Q: What is the target?

A: It is a DUF6873 domain-containing protein from an Omnitrophica bacterium, possibly just one domain of it. The site is a largely hydrophobic patch of strands and loops.

Q: The target sequence is: MENNIENIRARHMRVNQGYVKCSIIPVDDRRIITSDKGIKTAWEKAGGIALFVRPGNIKLPGYKTGFIGGTAGVTDKQVLFAGNLRMHPDAKAIRNFIKKSGKGIVELYNGPLYDVGTILLSKA

The starting binder, a nanobody, is: DVQLVESGGGLVQAGGSLGLSCAASGTTSNFIAVGWYRQAPGKQREMVATSFRPGGTVYADSAKGRFTISRDNAKNTVYLQMNSLKPEDTAVYYCNYLSVSSSGRLENYWGQGTQVTVSS

Predicted structure:
Amino acid sequence: MENNIENIRARHMRVNQGYVKCSIIPVDDRRIITSDKGIKTAWEKAGGIALFVRPGNIKLPGYKTGFIGGTAGVTDKQVLFAGNLRMHPDAKAIRNFIKKSGKGIVELYNGPLYDVGTILLSKA
Amino acid sequence: DVQLVESGGGLVQAGGSLGLSCAASGTTSNFIAVGWYRQAPGKQREMVATSFRPGGTVYADSAKGRFTISRDNAKNTVYLQMNSLKPEDTAVYYCNYLSVSSSGRLENYWGQGTQVTVSS
Repeated sequence: MENNIENIRARHMRVNQGYVKCSIIPVDDRRIITSDKGIKTAWEKAGGIALFVRPGNIKLPGYKTGFIGGTAGVTDKQVLFAGNLRMHPDAKAIRNFIKKSGKGIVELYNGPLYDVGTILLSKA
Repeated sequence: DVQLVESGGGLVQAGGSLGLSCAASGTTSNFIAVGWYRQAPGKQREMVATSFRPGGTVYADSAKGRFTISRDNAKNTVYLQMNSLKPEDTAVYYCNYLSVSSSGRLENYWGQGTQVTVSS
């Protein structure tokens, strides 16, 4: 159980692309936000806490929509979004879920969420 | 501490082009996003373009197809090439660096701004 959580988390922390990485915001070591119901189910079976959010309403040039995981970067203290959550239909749920982790939210600009790919917030 | 100095502003006729630059001094190796914002008189500051590390770029709708953000990492400088300028592009333009501190907090750095005036 703990290995499944760590494996999913480690894979998403190391991989700059791939469907699973793009579909998840790893809020903390127990909490994820995901637009994929299968990922939510697997995470919960491994003992984690998952928020499902509707796919869509995320800008990605050349596509109808981007993925929630590509909109955010996570530090020990904060979750950064490329844009503003108010443009997402599940904004309130996302804010409350992140607040329960004790982390703050930084919305970089006033506009729709953009899928910019992985936002790397690792130490230099 | 990071200090940012914008340059390249000025007066240009509508339809013309202008290149802005923003030179960063101090510790800039750990920025995660760089961008350009603008503020016209009586309006709120708005994002024009943001470049994320490792590479996603976002443009405001008003800038798409006309403006291009780019970086020269060797010079710690970010650029905004503005083409097909319109009078409504008249504003003070600010560069912005976003970094992560050693404590894990996101920190914004802003320049003093450079005036762009587009005459009709």

How should I read the results?

A: All structures and binding effects here are computed, and none is measured. Numbering runs sequentially along each chain, without an antibody scheme.

Q: What is the expected outcome of changing the binder's glycine 56 to tyrosine in CDR2 and glycine 104 to tyrosine in CDR3?

A: Predicted binding is far weaker. Gly56 originally grazes target Val116, and Gly104's backbone hydrogen-bonds to target Thr75. The mutant has no reliable pose. Either position may need glycine's smallness or flexibility, but their effects cannot be separated.

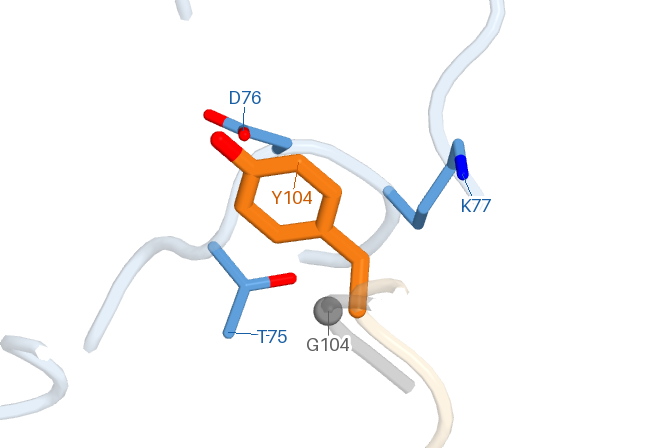
Glycine 104 to tyrosine, overlaid on the earlier pose, with the old residue gray, the new orange, and target Thr75, Asp76 and Lys77 blue. Here and below, any dashes link polar atoms that lie close in one sampled model; the discussion ignores those that don't recur across predictions.

Q: Is tyrosine 59 to phenylalanine, in CDR2, predicted to strengthen binding?

A: No, it appears comparable. Both rings only brush target Tyr114, so the hydroxyl probably contributes little.

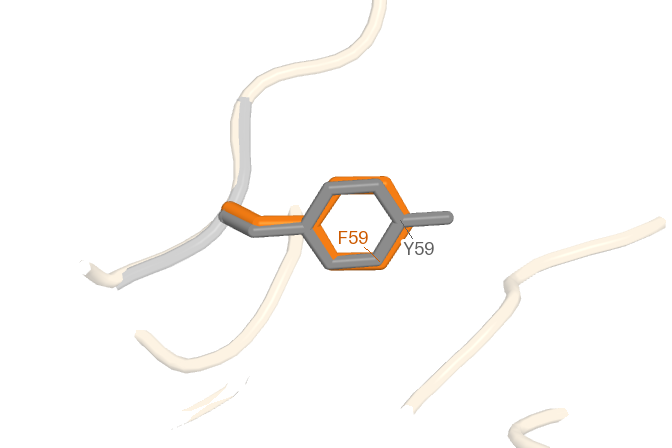
Tyrosine 59 to phenylalanine, with no target residue close enough to draw.

Q: Does proline 54 to threonine, in CDR2, reduce predicted affinity?

A: Yes, sharply. Proline rests against target Thr118 and Leu120, whereas threonine finds no lasting contact. The binder shifts, losing hydrogen bonds to target Tyr114 and Lys77, and its Val100 leaves target Thr75. Proline's ring may help seat the loop.

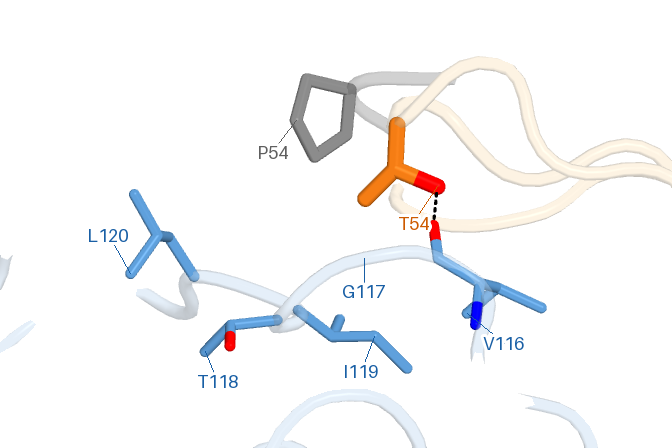
Proline 54 to threonine, beside target Val116 through Leu120.

Q: Plainly, do isoleucine 32 to tyrosine in CDR1 and leucine 106 to methionine in CDR3 help or harm?

A: Together they harm predicted binding badly. Ile32 normally touches target Leu121, while Leu106 lies against target Gln78, Leu80 and Val106. The mutant cannot be placed confidently, so contacts do not reveal which substitution is responsible.

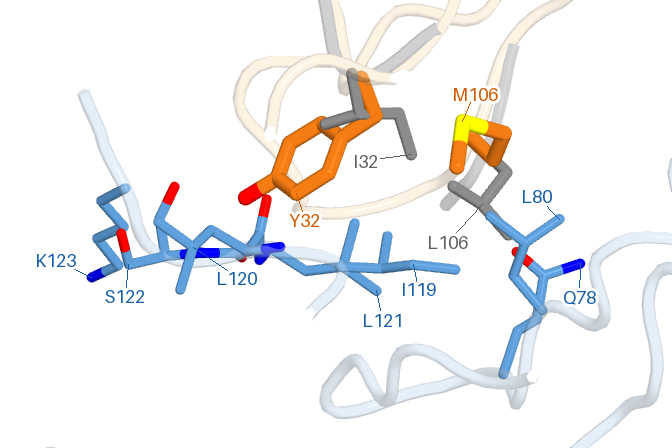
Isoleucine 32 to tyrosine and leucine 106 to methionine, overlaid on the earlier pose near target Gln78, Leu80 and Leu121.

Q: What is expected from phenylalanine 52 to methionine, in CDR2?

A: Modelled binding is weaker. Phenylalanine reaches target Ala82, Leu108, Tyr109, Val116 and Ile119. Methionine loses Tyr109 and Ile119, and binder Val100 loses target Thr75. A broad ring probably fills this hydrophobic patch better than a slim, flexible chain.

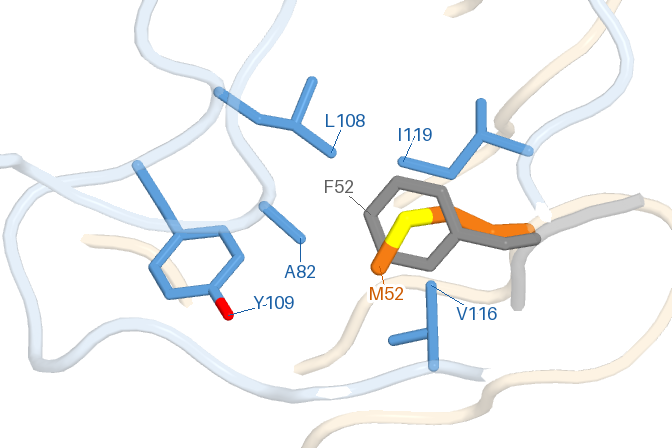
Phenylalanine 52 to methionine, among target Ala82, Leu108, Tyr109, Val116 and Ile119.

Q: Is the mutant with valine 58 to serine, in CDR2, predicted to bind more strongly?

A: No, about equally. Valine contacts target Tyr109 and Tyr114, while serine meets target Gly47 and hydrogen-bonds to its backbone. The pose is different, so this tie says little about serine at the original site.

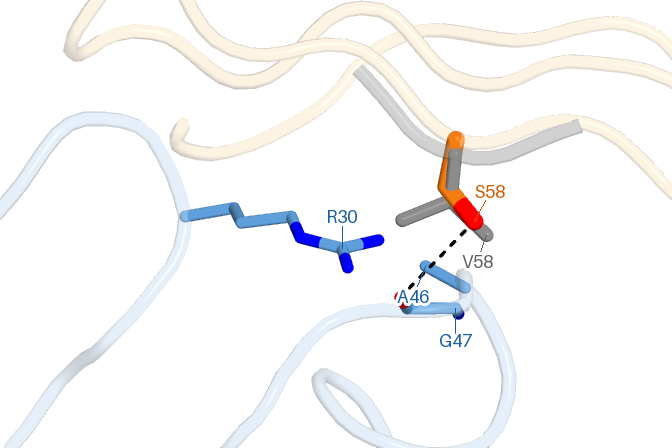
Valine 58 to serine, with the old binder overlaid on the new pose near target Arg30, Ala46 and Gly47.

Q: Does arginine 105 to tryptophan, in CDR3, lower computed affinity?

A: No, computed affinity rises, and this becomes the working design. Arginine lies against target Lys77; tryptophan covers both Lys77 and Gln78, although binder Ser103 loses its backbone hydrogen bond to Lys77. Broader packing and removing a positive charge beside lysine may both help.

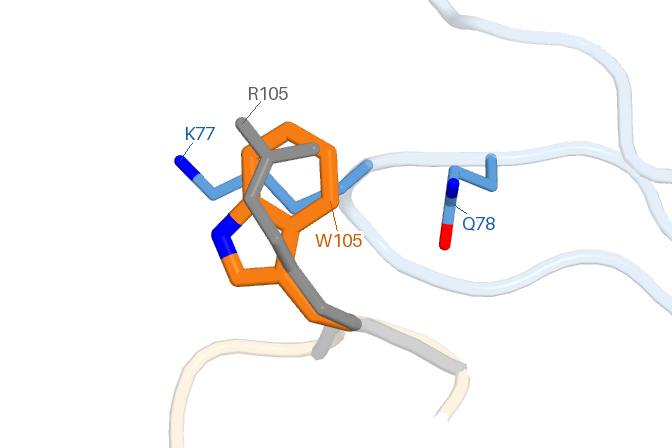
Arginine 105 to tryptophan, beside target Lys77 and Gln78.

Q: Do phenylalanine 52 to asparagine and arginine 53 to tyrosine, both in CDR2, help or harm?

A: They greatly harm predicted binding. In the working design, Phe52 fills its hydrophobic patch and Arg53 pairs backbones with target Leu120. No dependable pose emerges for the mutant. Small, polar asparagine plausibly suits that patch poorly, but tyrosine may share the blame.

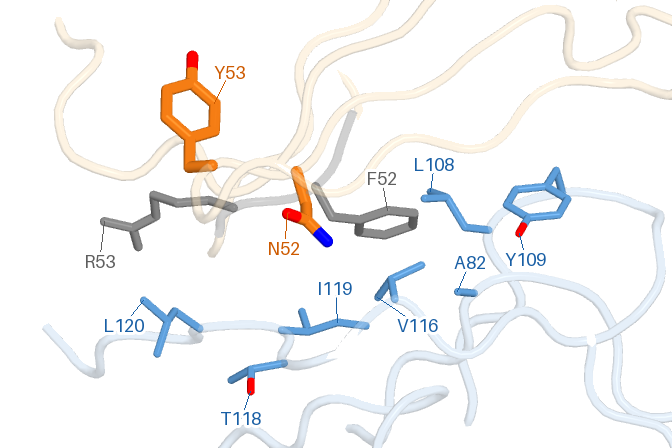
Phenylalanine 52 to asparagine and arginine 53 to tyrosine, overlaid on the earlier pose near target Leu108, Val116, Ile119 and Leu120.

Q: How should proline 54 to tryptophan compare with the working design?

A: Predicted binding is comparable. Tryptophan keeps target Leu120 but loses Thr118. Binder Gly56 gains a backbone hydrogen bond with target Val116, while binder Arg53 loses its own with Leu120 and binder Val58 leaves target Tyr109. These changes may cancel out.

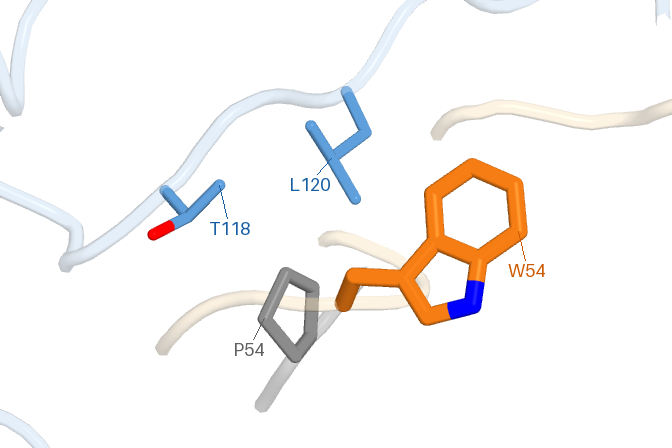
Proline 54 to tryptophan, beside target Thr118 and Leu120.

Q: Is leucine 98 to tyrosine, in CDR3, predicted to tighten binding?

A: No, it looks similar. Both touch target Leu108, and tyrosine trades target Leu80 for Val106, apparently an even hydrophobic exchange.

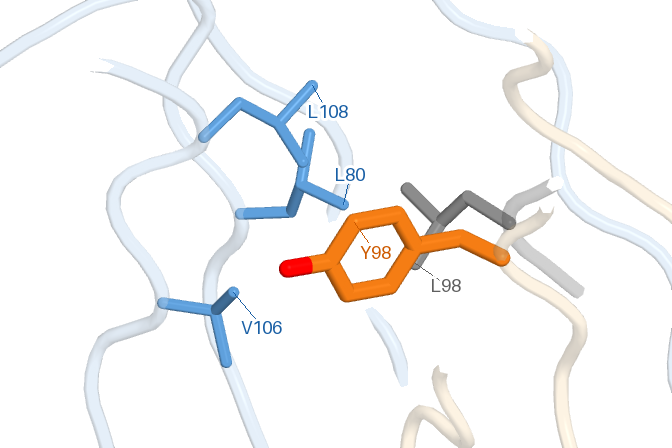
Leucine 98 to tyrosine, near target Leu80, Val106 and Leu108.

Q: Does arginine 53 to isoleucine reduce expected affinity?

A: No, it seems steady. Isoleucine only skims target Leu120, without the backbone hydrogen bond, and binder Pro54 loses target Thr118. New backbone pairing between binder Gly56 and target Val116 may compensate.

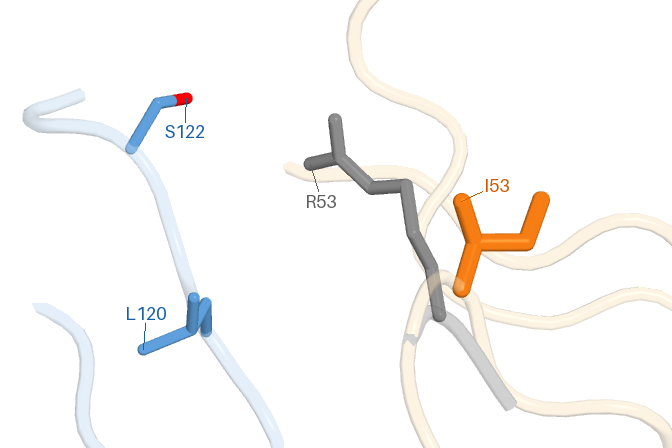
Arginine 53 to isoleucine, near target Leu120 and Ser122.

Q: Does leucine 106 to methionine alone help or harm?

A: It harms modelled binding severely. Leucine nestles against target Thr75, Gln78, Leu80 and Val106, with a backbone hydrogen bond to Gln78. The mutant adopts another pose, putting methionine against target Lys21, Ile24, Pro26 and Gly69. A flexible, unbranched chain may anchor the original site poorly.

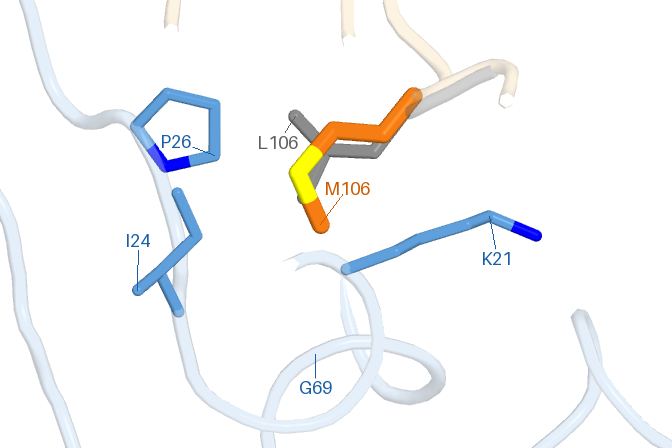
Leucine 106 to methionine, with the old binder overlaid on the new pose near target Lys21, Ile24, Pro26 and Gly69.

Q: What is expected from serine 102 to arginine with tryptophan 105 to serine, both in CDR3?

A: Predicted binding is much weaker. Position 102 stays marginal, grazing target Lys123 instead of Ala124. Ser105 hardly reaches target Lys77 and Gln78, and binder Leu98 loses target Leu108. Losing tryptophan's packing is a likely cause, though the added arginine could also matter.

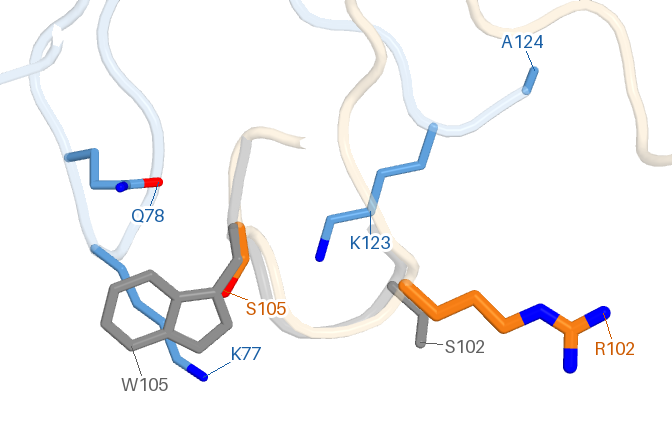
Serine 102 to arginine and tryptophan 105 to serine, near target Lys77, Gln78, Lys123 and Ala124.

Q: Is proline 54 to histidine with leucine 106 to tyrosine predicted to strengthen binding?

A: Yes, it appears stronger, and both substitutions join Trp105 in the working design. Tyr106 keeps leucine's contacts and adds a hydrogen bond to target Gly73's backbone. His54 keeps target Thr118 and exchanges Leu120 for Leu121, while binder Ile32 makes the opposite exchange.

Binder Gly55 and Gly56 now pair backbones with target Thr118 and Val116, respectively, although Arg53's bond to target Leu120 and Val58's contact with target Tyr109 disappear. The new hydrogen bonds may explain the gain, but neither substitution can be credited alone.

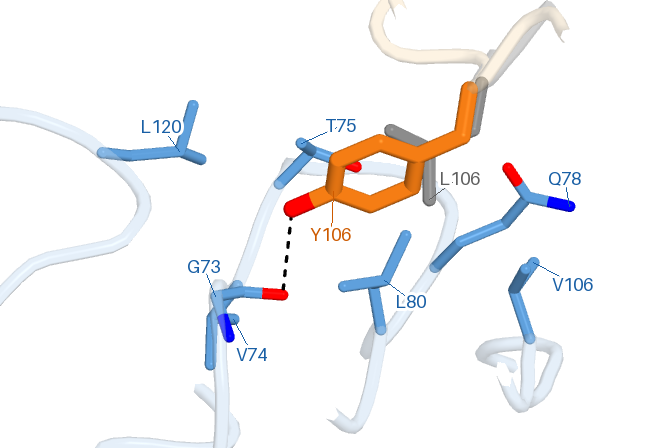
Leucine 106 to tyrosine, among target Gly73, Thr75, Gln78, Leu80 and Val106.

Q: Does valine 58 to isoleucine reduce predicted affinity?

A: No, it holds about level, and valine stays. Isoleucine keeps target Tyr114 and adds Tyr109 and Val116, but binder His54 loses target Thr118, perhaps offsetting the extra packing.

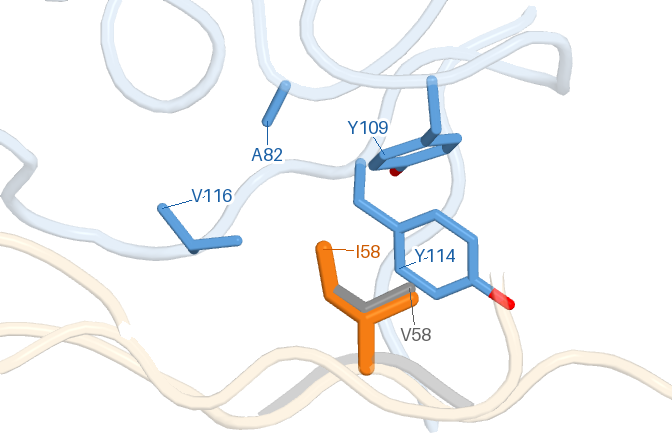
Valine 58 to isoleucine, near target Ala82, Tyr109, Tyr114 and Val116.

Q: Which design is best overall?

A: The one combining proline 54 to histidine, arginine 105 to tryptophan and leucine 106 to tyrosine. It is predicted to bind far better than the start, with a confidently modelled interface.

Its sequence is: DVQLVESGGGLVQAGGSLGLSCAASGTTSNFIAVGWYRQAPGKQREMVATSFRHGGTVYADSAKGRFTISRDNAKNTVYLQMNSLKPEDTAVYYCNYLSVSSSGWYENYWGQGTQVTVSS

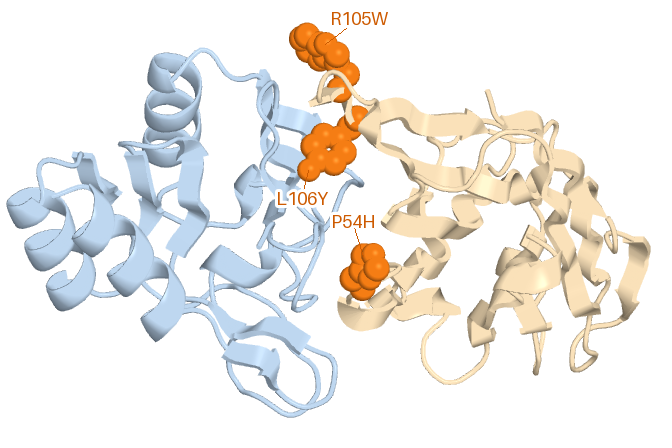
The final complex, with the target pale blue, the binder pale orange and the substituted side chains as orange spheres.

Q: What does this target want from a binder?

A: The predictions favor broad hydrophobic packing bordered by backbone hydrogen bonds. In CDR2, that means aromatic Phe52 and probably a ring at 54, with Gly55 and Gly56 lying along the target's backbone. In CDR3, they favor tryptophan at 105, leucine or tyrosine at 98, and tyrosine at 106, at least alongside His54. Binder Ile32, Tyr37, Met47, Val58 and Gly104 complete the interface.

They disfavor methionine at 52 or 106 and threonine at 54. Evidence from paired substitutions also cautions, less certainly, against asparagine at 52, serine at 105 and bulky replacements for Gly56 and Gly104.